# Minibinder substitutions against RecX

The target was the regulatory protein RecX from Porphyromonas crevioricanis.

Target sequence: MATTLSLEEQQRILSKLKDEGFVDDQRYAECFCREKYRFNNWGPIKIAQALRAKQINSSIIAQVIAELERERTKQKANGENKLVKLLYKKLQSIPTSLPTEKRYVRLMRWALSKGFTYEETEQIVRRITKTNESVLDEYPE

Starting binder sequence: SAEFLTEEEFEKTEEIKERIEEGYDAIDKLIARGNPEAEKYDAALEAMEAAFKAGKVDLDDLLAILRRFVRFLERLLQ

Folding the sequences together gives this model.
Amino acid sequence: MATTLSLEEQQRILSKLKDEGFVDDQRYAECFCREKYRFNNWGPIKIAQALRAKQINSSIIAQVIAELERERTKQKANGENKLVKLLYKKLQSIPTSLPTEKRYVRLMRWALSKGFTYEETEQIVRRITKTNESVLDEYPE
Amino acid sequence: SAEFLTEEEFEKTEEIKERIEEGYDAIDKLIARGNPEAEKYDAALEAMEAAFKAGKVDLDDLLAILRRFVRFLERLLQ
């Protein structure tokens, strides 16, 4: 057997490797979030779920999502709401011959599947479909 | 639930959602063309979506059915 390390030395090496892995995870999560939001149009919920499925530390996920939400808030203050633009584009592909209730459901389902929140999506969808009442009381939580 | 999924489970559920979206997109095109069976296809896809949300079906089986259904719809559009 080659050189044998003390228990204290082994623990220091493991701690160093864990610290480097944490820093790598932070960088990875930041890049992942930016890419999925900007190029794949994923909302915060889907990005967080994907990072959790990749076993990224929950504190890293919370920090990355909080930063994304701050950027989204600044964009909205400048009149640039990505979800509004996406939903108008999606609406153009939905036949106007469909009942308003079904058009509402298609928009809601699509945006929620992208990982945007129910509250934000509903506010936009109600406005762009001119729906006076929410249909989402029928969706399971 | 979506509280904790393995990477494989997450990817599979995301593929199912994507196939459902492709299905509705194809059905909407068939509606725009005046296809007389479009309402039947819409109801079938709604039933598959409901089964997915209820969590009472094997996800591999559901994904296989969805892939075949989407392929069928796309061939109608050719």

All structures and binding outcomes described here came from computational prediction, not from measurement.

## 1. E21L/E49S

In helix 1 of the binder, E21 formed a salt bridge with the target's R109 and packed against its W110. E49, in helix 2, only grazed R109. Introduced into the starting design, E21L/E49S impaired predicted binding.

The mutant could not be placed on the target with confidence. Both substitutions removed negative charge near an arginine, which probably mattered, although their effects could not be separated. The starting design was kept.

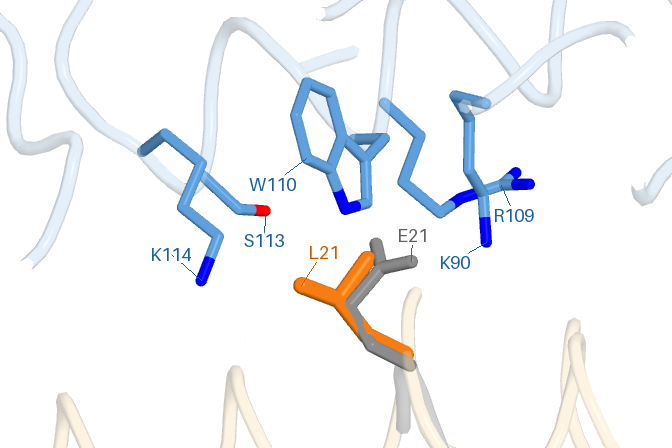
E21L beside the target's K90, R109 and W110, with the old side chain in gray, the new one in orange and target residues in blue. These views use one predicted model apiece and draw its polar contacts as dashes; only those that persist from model to model count as bonds in the text.

## 2. E14N/A26L

Both positions lay in helix 1. E14 rested against the target's K46 and formed a salt bridge with it, while A26 had no lasting target contact. With E14N/A26L made, the binder was expected to grip about as tightly as the starting design.

N14 hydrogen-bonded to K46, and L26 stayed clear of the target. The binder's F10 gained packing against K46, as did its E21 against the target's R109. A neutral polar partner seemed to be enough for K46. Neither substitution was retained.

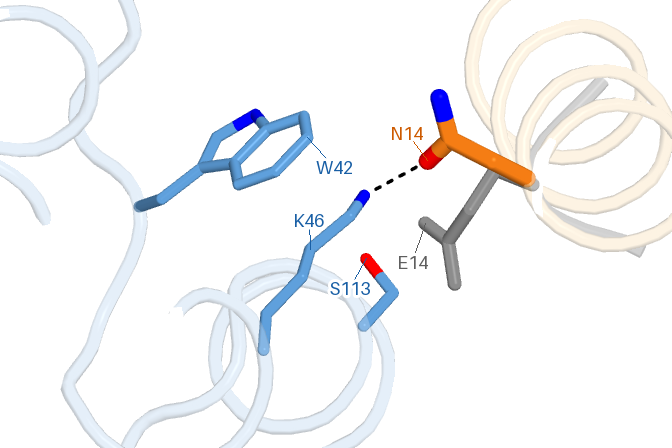
E14N with the target's W42, K46 and S113.

## 3. R33K

The binder's R33, in helix 1, made no consistent contact with the target. Compared with the starting design, R33K was predicted to bind far better.

K33 made no consistent contact either, and the positive charge was unchanged, so the contacts did not explain the gain. This mutant became the best design so far.

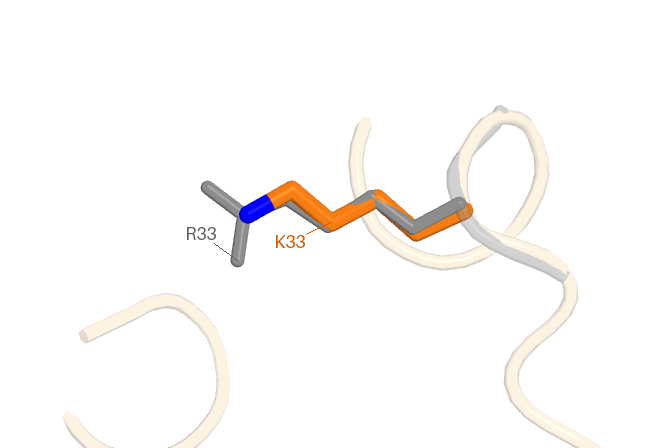
R33K, with no target residue near enough to be drawn.

## 4. A32E/A47K

Neither A32 in helix 1 nor A47 in helix 2 had a stable contact with the target. When A32E/A47K was tried, modelled binding rose.

E32 packed against P95 in a target loop, while K47 remained out of contact. The longer side chain at position 32 may have extended the interface, though a contribution from K47 could not be excluded. Both substitutions were carried forward alongside R33K.

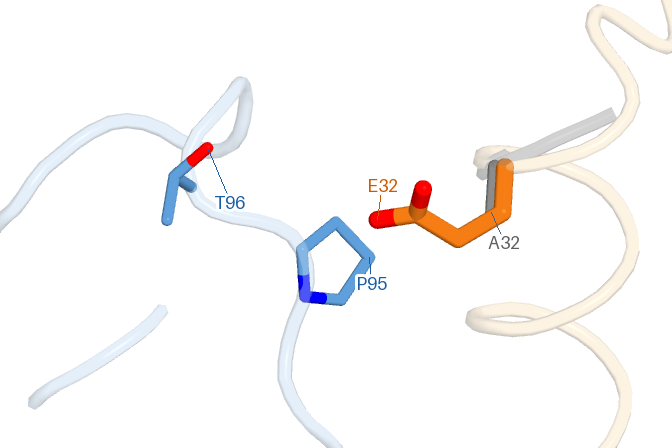
A32E next to the target's P95 and T96.

## 5. E14Q/E21V/D25T

These acidic residues of helix 1 each had a salt bridge to the target: E14 with K46, E21 with R109 and D25 with K90. E14 also packed against K46, and E21 against W110. The predicted binding verdict on E14Q/E21V/D25T was strongly unfavorable.

No reliable bound arrangement emerged. Because mutant 2 had tolerated a neutral residue at position 14, the charges lost at 21 and 25 were the likelier cause, but neither was isolated. The mutant was dropped.

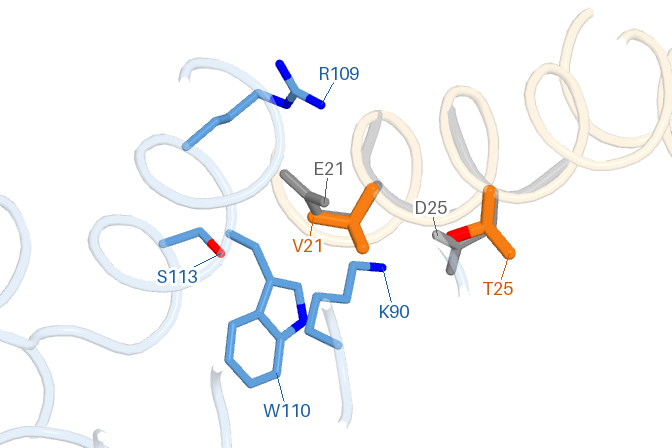
E21V and D25T laid onto the earlier design's pose, near the target's K90, R109 and W110.

## 6. E21D/I31S

The binder's E21 engaged the target's R109 and W110. Farther along helix 1, I31 packed against the target's loop residues P95 and L98. With E21D/I31S, computed binding went sharply downward.

D21 paired with the target's K90 instead, and S31 only brushed L98. The binder's F10 and K17 gained packing against the target's W42 and S113, respectively, but its E46 lost a salt bridge to K102. A small polar serine was probably a poor cover for the nonpolar P95 and L98, although this mutant could not apportion the loss. It was set aside.

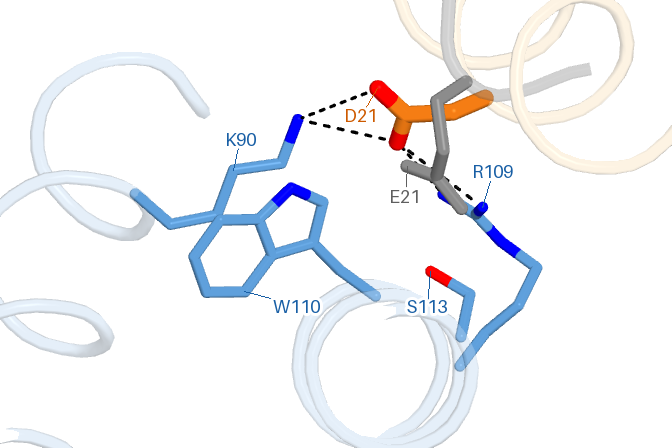
E21D among the target's K90, R109, W110 and S113.

## 7. E3Q/E7F/I31F

E3, in the binder's N-terminal loop, lightly touched the target's Q49 and R52. In helix 1, E7 packed against the target's A53 and formed a salt bridge with K54, while I31 lay against P95 and L98. Swapped into the best design so far, E3Q/E7F/I31F weakened predicted binding.

Q3 had no lasting contact. F7 packed against A53 and K54 but could not form a salt bridge, and F31 kept the same partners as the isoleucine. Lost charge pairing may have outweighed the aromatic packing, or the ring may have suited position 31 less well. None of the substitutions was kept.

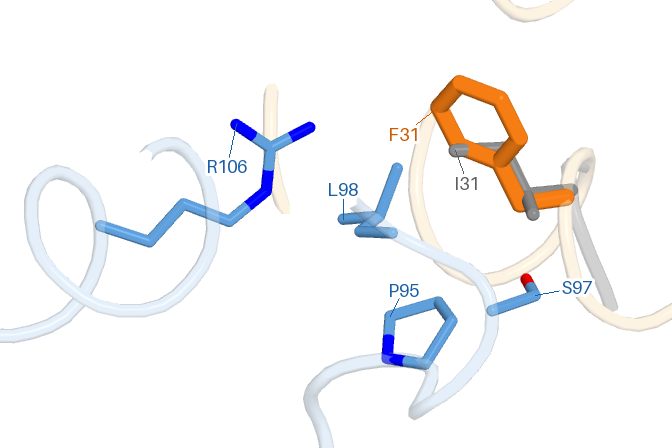
I31F with the target's P95, S97, L98 and R106.

## 8. D28I/E46I

D28, in helix 1, packed against the target's P95 and R106 and formed a salt bridge with the latter. E46, in helix 2, paired with the target's K102. Once D28I/E46I was made, the binder was expected to grip far more loosely than the best design so far.

Its position on the target became uncertain. Isoleucine could not offset the charge of an arginine or a lysine, so this basic patch probably needed at least one of the lost acids. The mutant was not carried forward.

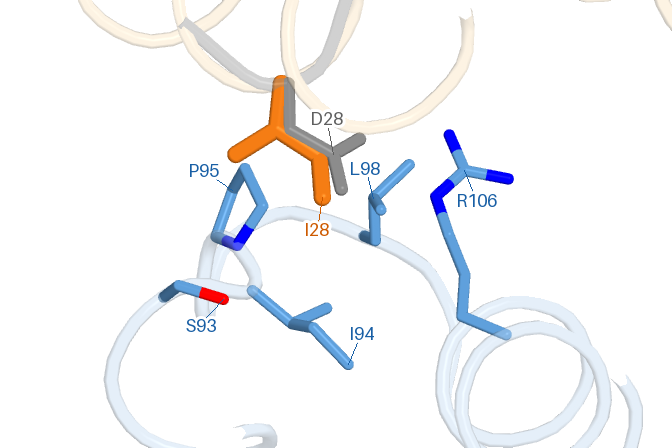
D28I laid onto the earlier design's pose, near the target's P95, L98 and R106.

## 9. E14D/D28S

In helix 1, E14 was paired with the target's K46, and D28 sat against P95 while pairing with R106. Relative to the best design so far, E14D/D28S was computed to bind far worse.

The prediction gave no dependable bound pose. D14 kept its charge with a shorter reach, whereas S28 had no charge to offer R106. Together with mutant 8, this suggested a need for the acid at position 28, though D28 was never changed alone. Both substitutions were discarded.

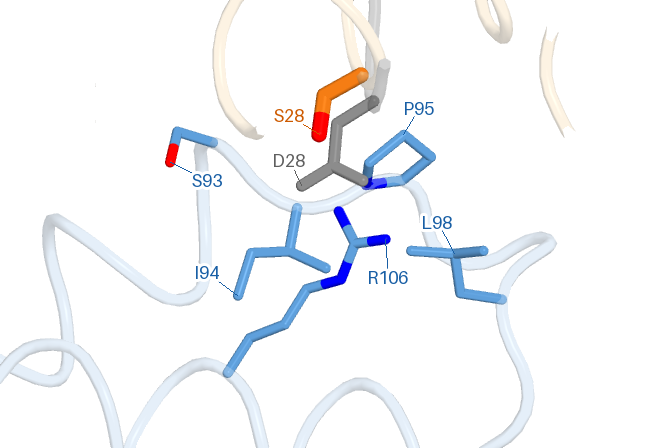
D28S with the target's P95, L98 and R106.

## 10. I20N/Y24M/D42N

In helix 1, I20 grazed the target's R109, and Y24 packed against both R106 and R109. D42, in helix 2, formed salt bridges with the target's K102 and R106. When I20N/Y24M/D42N was tried, modelled binding dropped steeply.

The mutant had no well-defined placement on the target. Methionine lacked the flat ring that can lie against arginine side chains, and N42 kept roughly the shape of aspartate without its charge. Either could have explained the loss, as could a polar N20 unsettling the binder's fold. The best design so far was unchanged.

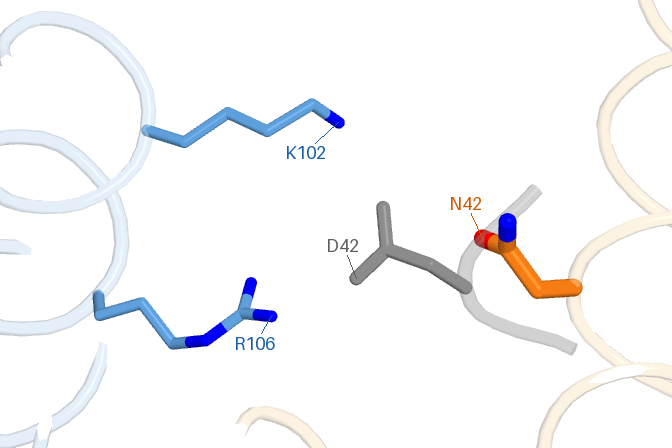
D42N laid onto the earlier design's pose, beside the target's K102 and R106.

## 11. A2F/E14N/L76A

A2, in the N-terminal loop, and L76, in helix 3, had no regular contact with the target. E14 packed against the target's K46 and formed a salt bridge with it. For A2F/E14N/L76A, the predicted binding verdict was favorable.

F2 and A76 remained off the interface. N14 hydrogen-bonded to K46, and the binder's F10 gained packing against the target's W42 and K46. The shorter side chain at 14 may have let F10 settle in, but E14N had brought no predicted gain in mutant 2, so it could not be credited alone. All three substitutions joined the best design so far.

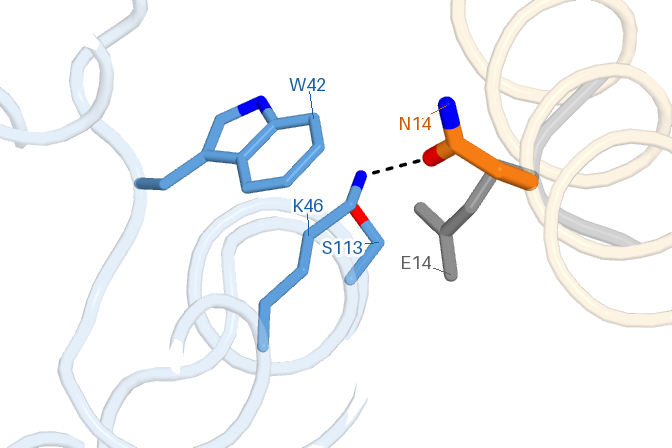
E14N near the target's W42, K46 and S113.

## 12. E21D

The binder's E21 now packed against the target's R109 and W110 and still formed its salt bridge with R109. With E21D alone, computed binding showed no clear movement in either direction.

D21 switched its salt bridge to the target's K90 and stayed against W110, while the binder's F4 gained packing against the target's R52. An acid at position 21 could apparently use either basic neighbor. This also pointed to I31S as the main problem in mutant 6, although the background had since changed. E21 was retained.

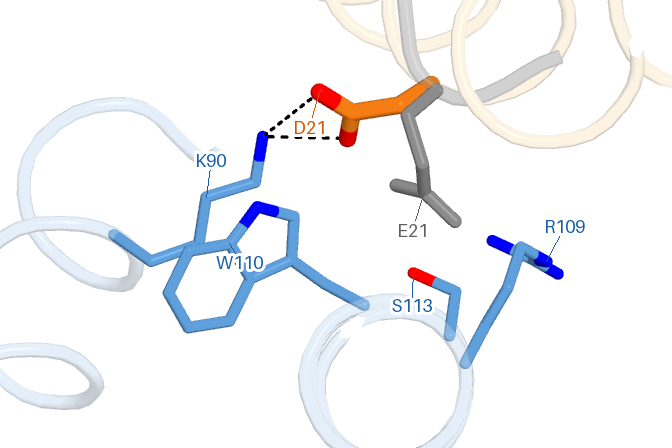
E21D with the target's K90, R109 and W110.

## 13. D42Y/E49K

In helix 2, D42 paired with the target's K102 and R106, and E49 sat at the fringe of R109. Placed in the best design so far, D42Y/E49K severely impaired predicted binding.

No trustworthy pose was obtained. Tyrosine removed the charge at position 42, as asparagine had in mutant 10, and K49 put a positive charge near R109. Both probably made helix 2 a poorer match for this basic surface. The mutant was dropped.

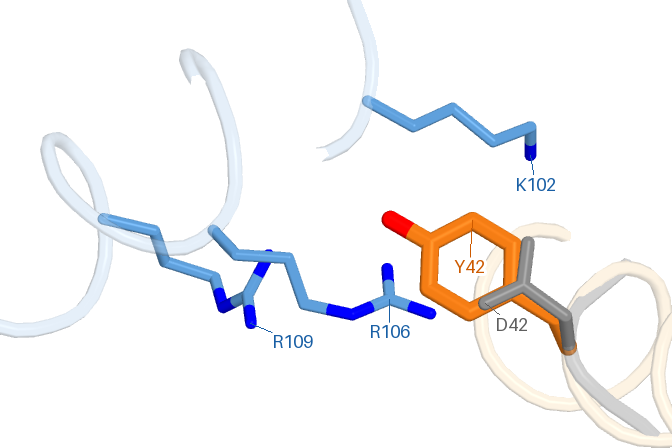
D42Y laid onto the earlier design's pose, near the target's K102, R106 and R109.

## 14. F10W/Y24N/E49Y

The binder's F10 packed against the target's W42, K46, Q49, A50 and A53. Y24 lay against R106 and R109, and E49 made marginal contact with R109. With F10W/Y24N/E49Y made, the binder was expected to hold the target much more loosely than the best design so far.

W10 kept the same partners. N24 hydrogen-bonded to R106 and packed against it but no longer lay against R109, where Y49 now packed. The binder's F4 gained packing against R52, while its E21 and E46 lost their salt bridges to R109 and K102. Losing the ring at 24 and the acid at 49 may have disturbed this charged region, though the bulkier W10 was not cleared of a role. None was kept.

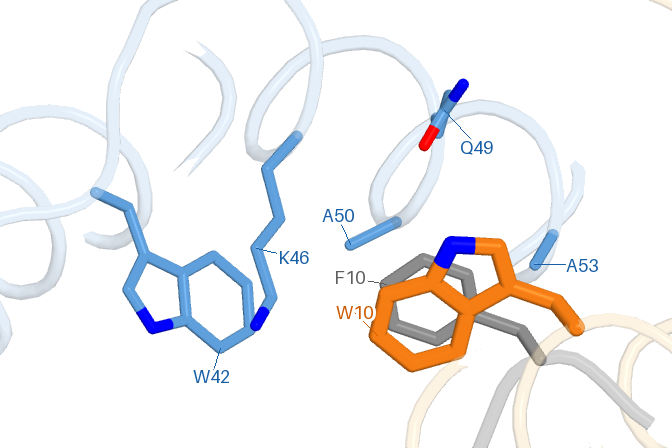
F10W with the target's W42, K46, Q49, A50 and A53.

## 15. T6N/E21D

T6, in the loop before helix 1, skimmed the target's A53, and E21 engaged R109 and W110. Against the best design so far, T6N/E21D was predicted to bind about equally well.

N6 still only skimmed A53. D21 paired with the target's K90, and the binder's E49 formed a salt bridge with R109. E49 may thus have covered for the shortened acid at position 21. Neither substitution was adopted.

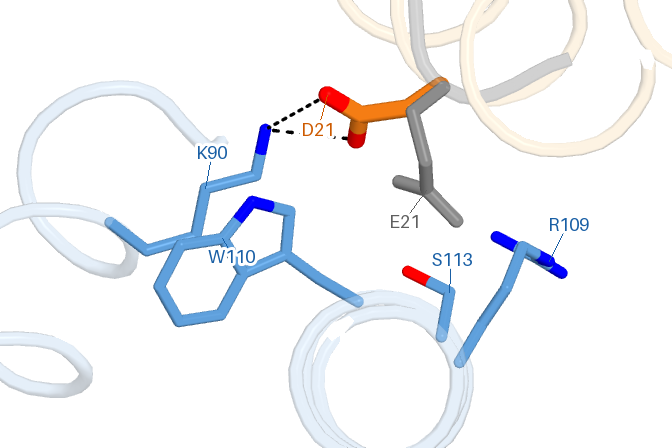
E21D beside the target's K90, R109, W110 and S113.

## 16. E3D/E21D

The binder's E3 had a faint contact with the target's R52, while E21 paired with R109 and packed against W110. When E3D/E21D was tried, modelled binding held steady.

D3 had no lasting contact, but the neighboring F4 packed against R52. D21 again paired with the target's K90, and the binder's E49 with R109. The acids appeared to have traded partners at little cost. The best design so far stayed in place.

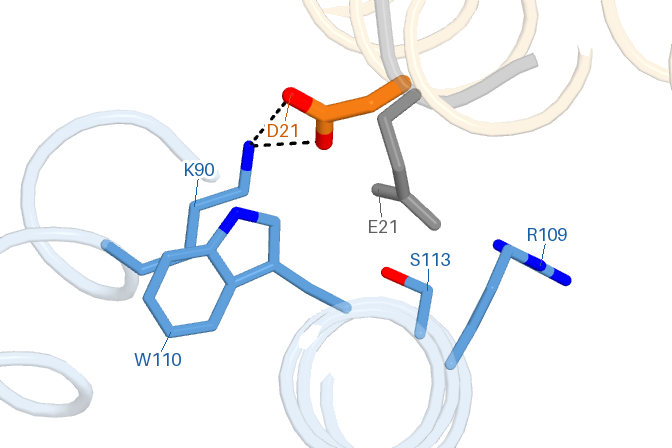
E21D and the surrounding target residues K90, R109, W110 and S113.

## 17. E3D

E3, in the binder's N-terminal loop, only just reached the target's R52. For E3D alone, the predicted binding verdict was neutral.

D3 formed a salt bridge with R52, which it had not done in mutant 16. A charge pair on a probably mobile, exposed loop seemed to add little. The substitution was not kept.

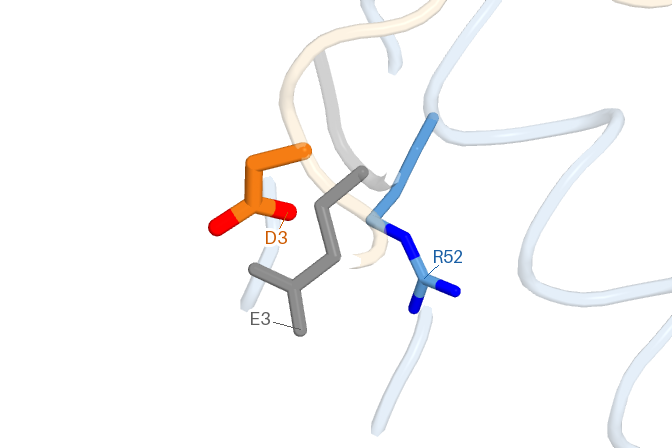
E3D next to the target's R52.

## 18. E74Q

E74, in helix 3 of the binder, had no persistent contact with the target. With E74Q, computed binding moved neither clearly up nor down.

Q74 also stayed out of contact. Unlike the acids facing the target, this charge appeared dispensable. E74 was left in place.

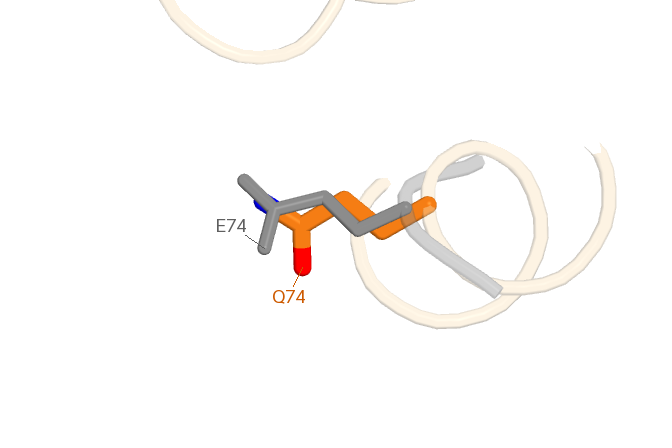
E74Q, with no target residue close enough to be shown.

## The resulting design

The best design overall was mutant 11, which carried A2F/E14N/A32E/R33K/A47K/L76A. It was predicted to bind far better than the starting design, with a confidently modelled interface. Among its substituted residues, only N14 and E32 consistently touched the target, so the contacts explained the gain only in part.

Final binder sequence: SFEFLTEEEFEKTNEIKERIEEGYDAIDKLIEKGNPEAEKYDAALEKMEAAFKAGKVDLDDLLAILRRFVRFLERALQ

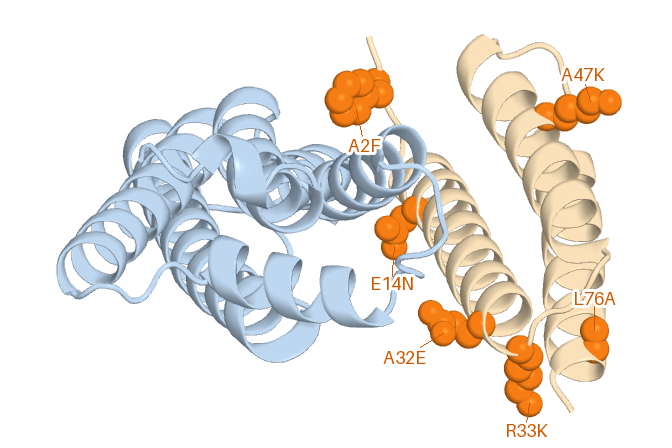
The whole final complex, with the target in pale blue, the binder in pale orange and the side chains that differ from the start as orange spheres.

## What the predictions favored

The predictions favored acidic binder residues facing the target's lysines and arginines: D28 against R106, D42 against K102 and R106, E46 against K102, D25 against K90 and E7 against K54. Position 21 accepted either glutamate, pairing with R109, or aspartate, pairing with K90. Every mutant that replaced the nearby E49 also lost predicted binding. Position 14 did not need a charge, since asparagine could hydrogen-bond to K46.

Packing came mainly from helix 1. The favored residues were phenylalanine at 10, against the target's W42, K46, Q49, A50 and A53; tyrosine at 24, against R106 and R109; and isoleucine at 31, against P95 and L98, with E32 adding contact to P95.

Most losses came from combined substitutions, so the case for any single position remained an inference. Taken together, the predictions argued against neutralizing or reversing the acids around the target's K90, K102, R106 and R109, removing the ring at binder position 24, or putting a small polar residue at 31.